Substitutions in a minibinder against a predicted nucleotidyltransferase from Clostridia

Target sequence: MKEDILQKLKYFIKEIDQEYKIKLAYLFGSFARGEENDQSDSDIAICFMEEYSSFDDVMIRGDLIERGKETLKRKVDILNLDKAPISLKYIVVQQGIILKDNNERATFESLVLREYFDFAYYAEKYNAAILESIKNDEYFGGNNG

Starting binder sequence: SIIELLESAAEEKKDLIEFIKSQIEDREGSLEEAEEELEEGDEEQEEYIQTLENFIDELYDALARFKELYEETLELLEEAKEAQ

Predicted complex (target, then binder):
């Protein structure tokens, strides 16, 4: 990832923070993983200081997408981190590059990881049981012991 | 194929285990710094330290649970390969 784009992203976040009061912001997706190309979107996850209605959330994200496209000269995607499913929150925490920090970051990330590890543990137990059933049915002629 | 699915599941658990290990290392470093800077009666710092200690314990528990799942997945993978 080029440092020029990272500085532009941090500047963009600083500008919108004056209007929408941002608690935390992360760059995630292909840019954070260093896998971006000229066609890649800039995926930005934002945790706002205020809780917005569903209508305001849509309007704010639409505004930010348009302003981000103008600033970065490429497509921008905005994720409201507070409203994201736990798997997506985990991806942001796991791979994300901080664009705006806050003294509550450590607590926020700990809560995300706690919830994700509980979810993932039971999801993987369930998945393992399914894969074992498929393995037994496909490779051993459906022998259910 | 079931072998490809099991290989993918094992790799995903391996990646998660490595991430948990990195989180433990980072948080143990933060804890060491916080303990070195602790002053008597600083309740906010004491609460932060307790939060770090609790989360580190949770990370070690998660690490153990996912290591067990990883080994289970490797066993299923080996069984599937032997059945070919």
């Amino acid at each position: 990832m080029k440092e020029d784009i990272l500085q532009k992203l941090k500047y963009f976040i600083k500008e919108i923070d004056q209007e929408y009061k941002i608690k935390l912001a992360y760059l995630f997706g292909s840019f954070a993983r260093g896998e971006e190309n000229d066609q890649s979107d800039s995926d930005i996850a934002i945790c706002f200081m205020e809780e917005y209605s569903s209508f305001d959330d849509v309007m704010i994200r639409g505004d930010l997408i348009e302003r981000g496209k103008e600033t970065l000269k490429r497509k921008v995607d905005i994720l409201n981190l507070d409203k994201a499913p736990i798997s997506l929150k985990y991806i942001v925490v796991q791979q994300g590059i901080i664009l705006k920090d806050n003294n509550e970051r450590a607590t926020f990330e700990s809560l995300v990881l706690r919830e994700y590890f509980d979810f993932a543990y039971y999801a993987e137990k369930y998945n393992a049981a399914i894969l074992e059933s498929i393995k037994n049915d496909e490779y051993f002629g459906g022998n259910n012991g | 194929s079931i072998i490809e699915l099991l290989e993918s599941a094992a790799e995903e658990k391996k990646d998660l285990i490595e991430f948990i290990k990195s989180q433990i290392e980072d948080r143990e470093g933060s804890l060491e710094e916080a303990e070195e800077e602790l002053e008597e009666g600083d309740e906010e710092q004491e609460e932060y330290i307790q939060t770090l200690e609790n989360f580190i314990d949770e990370l070690y528990d998660a690490l153990a649970r996912f290591k067990e799942l990883y080994e289970e997945t490797l066993e299923l993978l080996e069984e599937a390969k032997e059945a070919q």

All structures and binding outcomes here are computed predictions, not measurements.

1. Problem: Does R27Y make the binder less effective at binding the target? Solution: No, it is predicted to be more effective, and becomes the working design. R27 hydrogen-bonds to target S110, whereas Y27 hydrogen-bonds to target R105 and E109 and rests on A106. Binder Y48, F55 and E58 also gain contacts. Tyrosine probably suits this patch by combining a ring for packing with a polar hydroxyl.

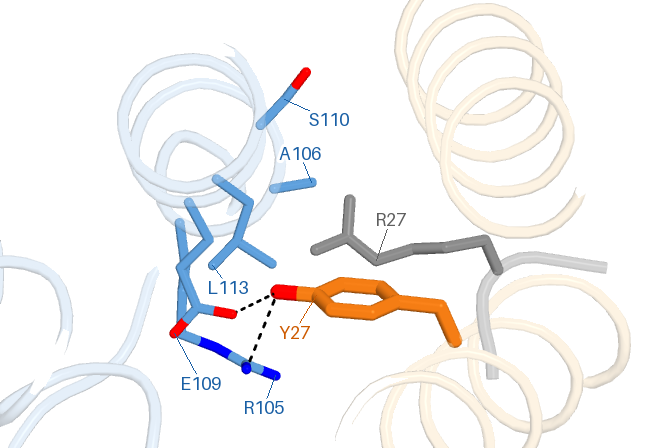
R27Y beside target R105, A106, E109, S110 and L113, with the old side chain gray, the new one orange and target residues blue. These views use one predicted model apiece and draw its polar contacts as dashes; the description keeps to bonds found in a majority of the models.

2. Problem: What happens to binding with L16I + E33K? Solution: Predicted binding improves, and both substitutions are kept. I16 lies against target F117 just as leucine does, and neither side chain at binder position 33 touches the target steadily. The contacts do not explain the gain.

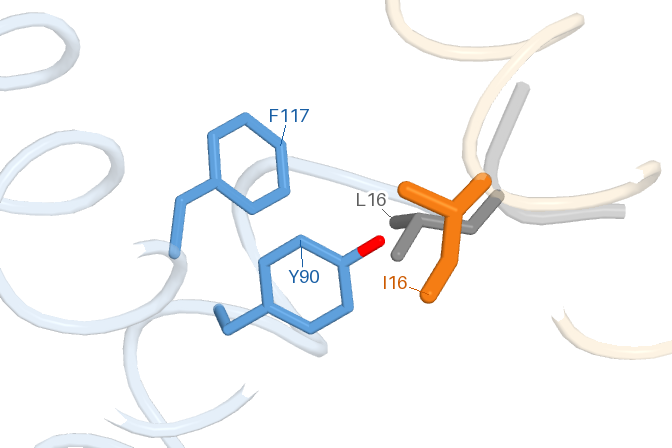
L16I beside target Y90 and F117.

3. Problem: Which direction does binding move with E58D? Solution: Nowhere; the prediction stays about flat, so E58 remains. The shorter aspartate loses the hydrogen bond to target S110 but keeps the salt bridge to R114, suggesting that the hydrogen bond is dispensable.

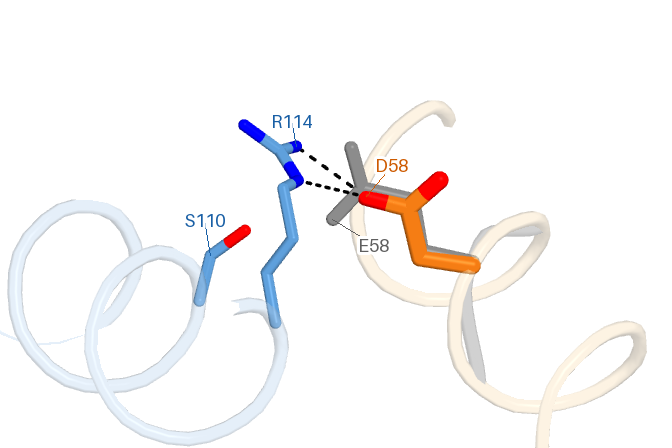
E58D beside target S110 and R114.

4. Problem: The claim is that T51S + F66R binds better than the working design. Agree or disagree? Solution: Disagree; it is predicted to bind far worse and is dropped. T51 touches target A106, and F66 nestles against target F117, A120 and Y121. The variant cannot be placed reliably, so its contacts are unknown. A charge in that nonpolar patch is a plausible cause, though neither substitution is tested alone.

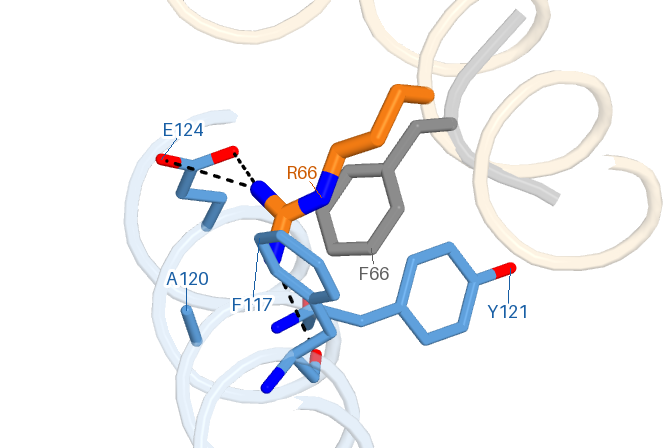
F66R beside target F117, A120, Y121 and E124.

5. Problem: Does F55N + E58L make the binder less effective? Solution: Yes, far less in the prediction, and both are discarded. F55 covers target E109, S110 and L113; N55 hydrogen-bonds to S110 and the A106 backbone but leaves E109 and L113. L58 still touches target R114 but cannot pair with its charge. Binder I16 and Y27 lose contacts too. The missing ring, the missing salt bridge or both may be responsible.

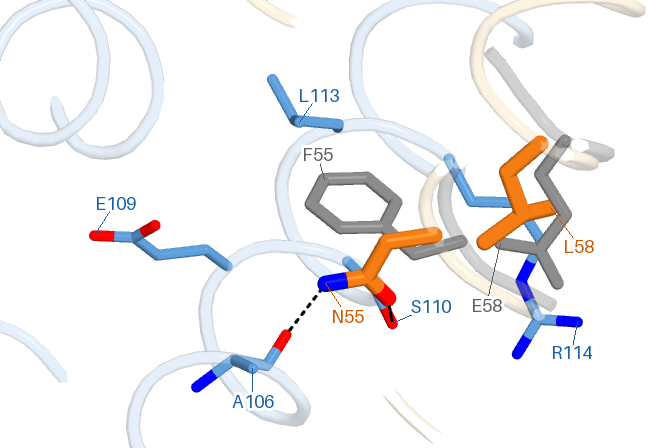
F55N + E58L beside target A106, E109, S110, L113 and R114.

6. Problem: What happens to binding if we go with Y27R? Solution: Modelled binding weakens, so Y27 stays. Arginine forms a salt bridge with target E109 but gives up R105 and A106, and the contacts that binder Y48, F55 and E58 gain in step 1 disappear. Although binder Q23 now meets target L113, the exchange apparently cannot replace the network around tyrosine.

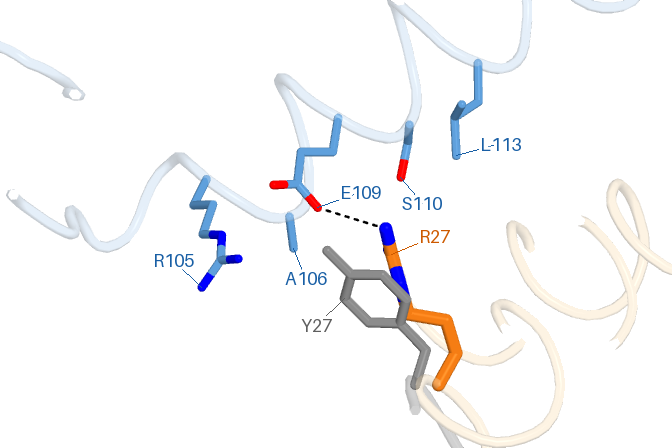
Y27R beside target R105, A106, E109, S110 and L113.

7. Problem: Which direction does binding move with E12F + A62N? Solution: Upward in the prediction, and both join the working design. E12 sits near the like charge of target E124, whereas F12 lies against that residue. N62 touches target F117 as alanine does, and binder E58 loses its hydrogen bond to target S110. Relief of charge repulsion is a plausible reason, but the two effects are not separated.

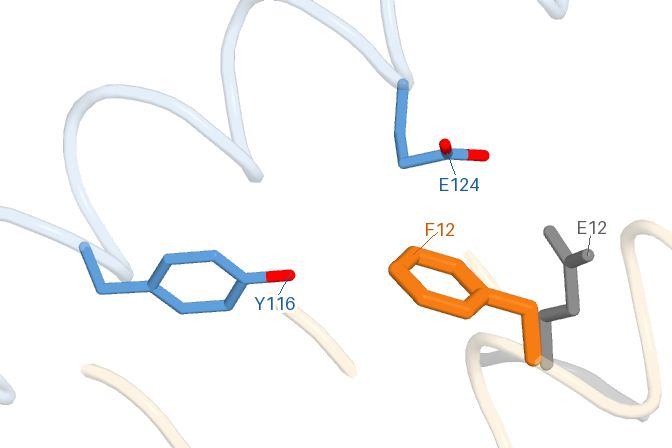
E12F beside target Y116 and E124.

8. Problem: The claim is that Q23Y + R65I binds better than the working design. Agree or disagree? Solution: Disagree; predicted binding is about equal, and neither is kept. Q23 only grazes target V93, E109 and L113, while Y23 settles against them and hydrogen-bonds to E109 and the V93 backbone. I65 retains contact with target Y121 but loses the salt bridge to D118. Gain and loss may cancel.

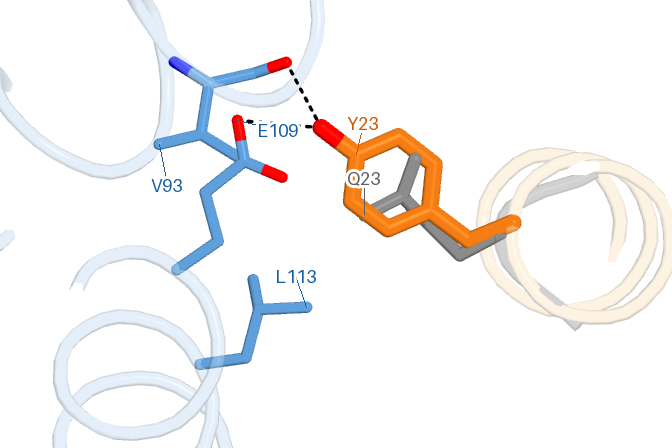
Q23Y beside target V93, E109 and L113.

9. Problem: Does I2A make the binder less effective? Solution: No, it is predicted to be about equally effective, and I2 stays. Isoleucine spans target L131, I134, K135, E138 and Y139. Alanine loses L131 and I134 but hydrogen-bonds to E138 through the backbone. New contacts from binder I3, A80 and A83 may compensate.

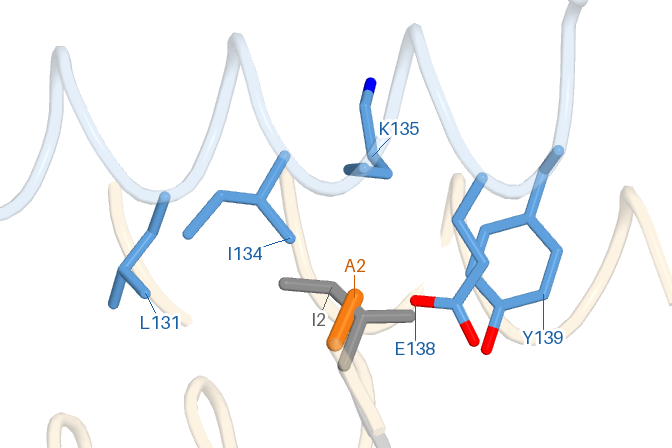
I2A beside target L131, I134, K135, E138 and Y139.

10. Problem: What happens to binding with I2F + A80G? Solution: Very little in the prediction, so neither is adopted. F2 covers the same target residues as isoleucine, apart from E138. G80 loses alanine's contact with target K135. This end of the interface seems tolerant of changes in size.

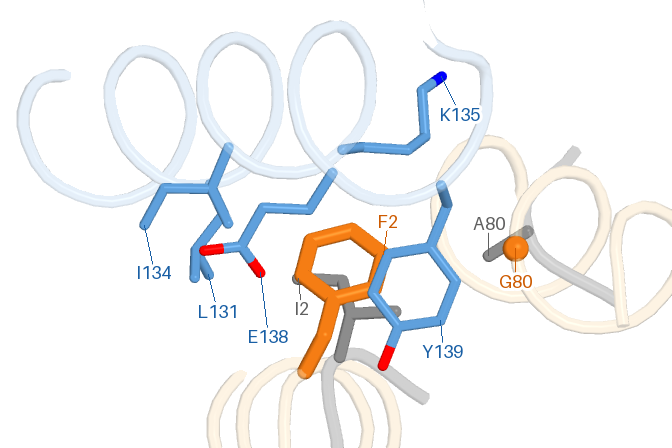
I2F + A80G beside target L131, I134, K135, E138 and Y139.

11. Problem: Which way does binding move with A80I? Solution: Computed binding stays roughly level, and A80 remains. Isoleucine reaches target Y139 as well as K135, while binder I2 loses touch with target E138. Extra bulk here appears to buy little.

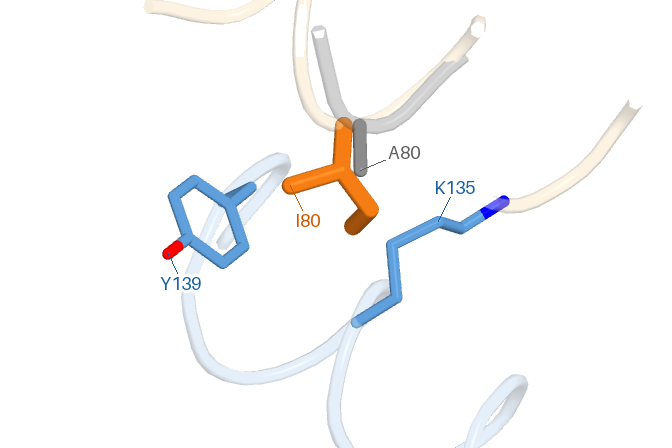
A80I beside target K135 and Y139.

12. Problem: The claim is that L6I + E79K outdoes the working design. Agree or disagree? Solution: Disagree; expected binding is about the same, and both are set aside. I6 preserves leucine's contact with target L131. K79 loses glutamate's salt bridge to target K135 and finds no steady partner, suggesting that this bridge is not essential.

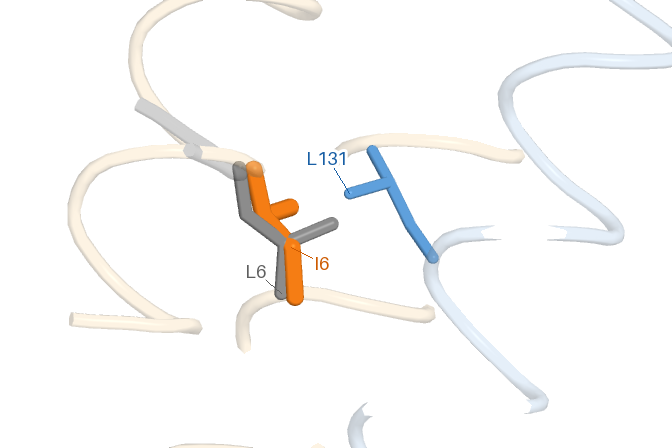
L6I beside target L131.

13. Problem: Does Q84L make the binder less effective? Solution: No, predicted binding is much the same, and Q84 stays. This terminal glutamine only brushes target Y139, and leucine makes no lasting contact, so there is probably little to gain or lose.

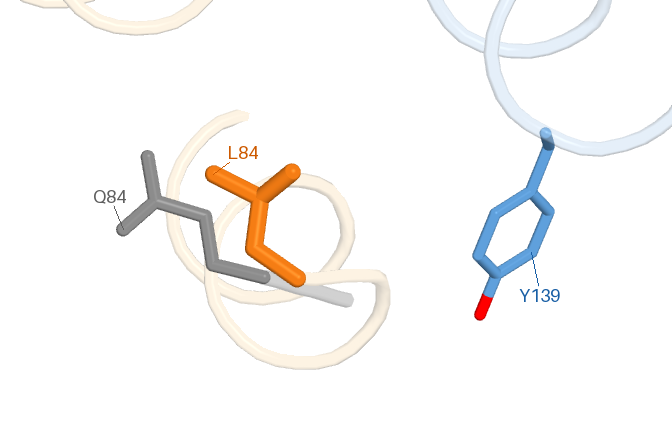
Q84L beside target Y139.

14. Problem: What happens to binding if we go with I20R + R65Q? Solution: Predicted binding becomes far weaker, and both are rejected. I20 rests on target F117, while R65 pairs with target D118 and leans on Y121. No dependable arrangement emerges for the variant. Since step 8 tolerates losing R65, a charge beside F117 is the likelier cause, though this remains an inference.

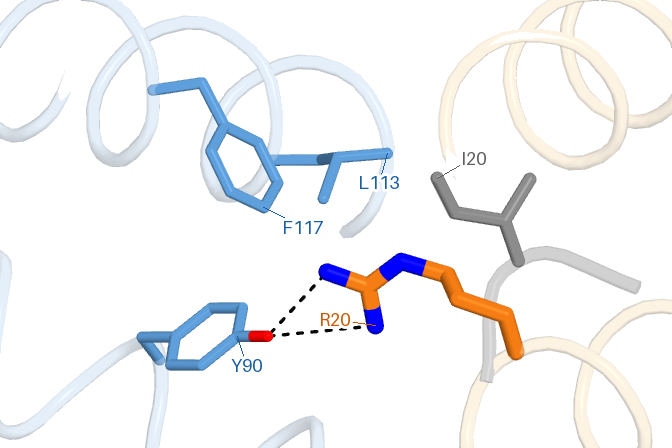
I20R beside target Y90, L113 and F117.

15. Problem: Which direction does binding move with L5Y + I16F? Solution: Steeply downward in the prediction, so neither is kept. Y5 retains target L131 and adds a hydrogen bond to N127; F16 reaches beyond target F117 to Y90 and Y116. Yet binder I2 loses target I134, K135 and E138. One or both rings may wedge the first helix out of position.

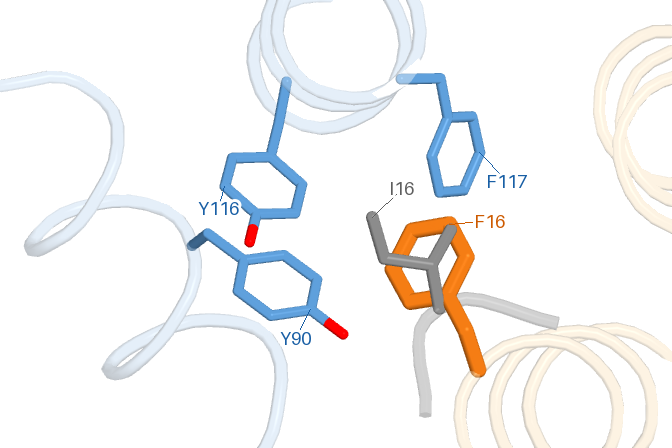
I16F beside target Y90, Y116 and F117.

16. Problem: The claim is that K13R binds better than the working design. Agree or disagree? Solution: Disagree; it is predicted to bind worse, and K13 stays. Both side chains form a salt bridge with target E124. Arginine adds hydrogen bonds to target N127 and the E124 backbone but loses lysine's packing against E124, which may matter more.

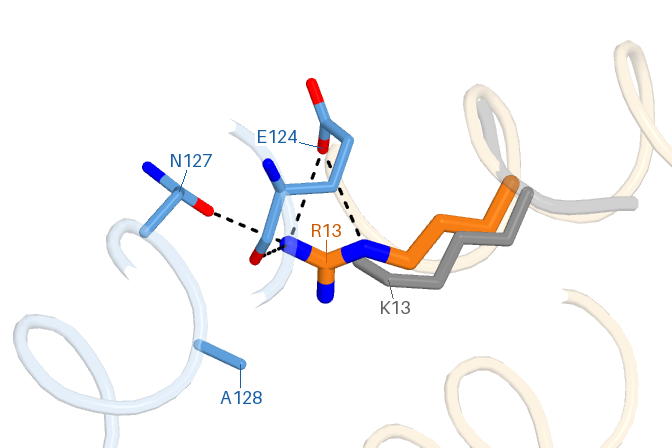
K13R beside target E124, N127 and A128.

The best design carries E12F + L16I + R27Y + E33K + A62N. It is predicted to bind far better than the start, with a confidently modelled interface.

Final binder sequence: SIIELLESAAEFKKDIIEFIKSQIEDYEGSLEKAEEELEEGDEEQEEYIQTLENFIDELYDNLARFKELYEETLELLEEAKEAQ

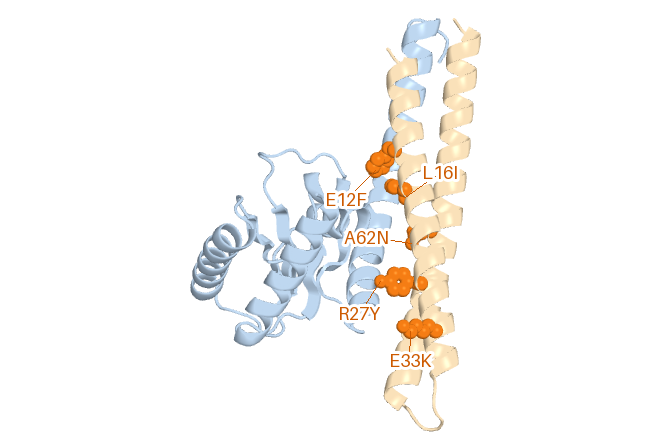
The final complex, with the target pale blue, the binder pale orange and side chains that differ from the start as orange spheres.

The predictions favor a largely nonpolar core around target L113 and F117, supplied by aliphatic I16 and I20 and aromatic F19, F55 and F66 of the binder. The clearest single preference is tyrosine over arginine at binder position 27, facing target R105, A106 and E109. Near target E124, they favor lysine over arginine at binder position 13 and possibly an uncharged ring at 12. Either acid at binder position 58 serves target R114.

Binder positions 2, 79, 80 and 84 accept the changes tried without predicted benefit. Judging from paired substitutions, the things to avoid are positive charge at 20 or 66, removing the ring at 55 along with the acid at 58, and enlarging 5 and 16 together.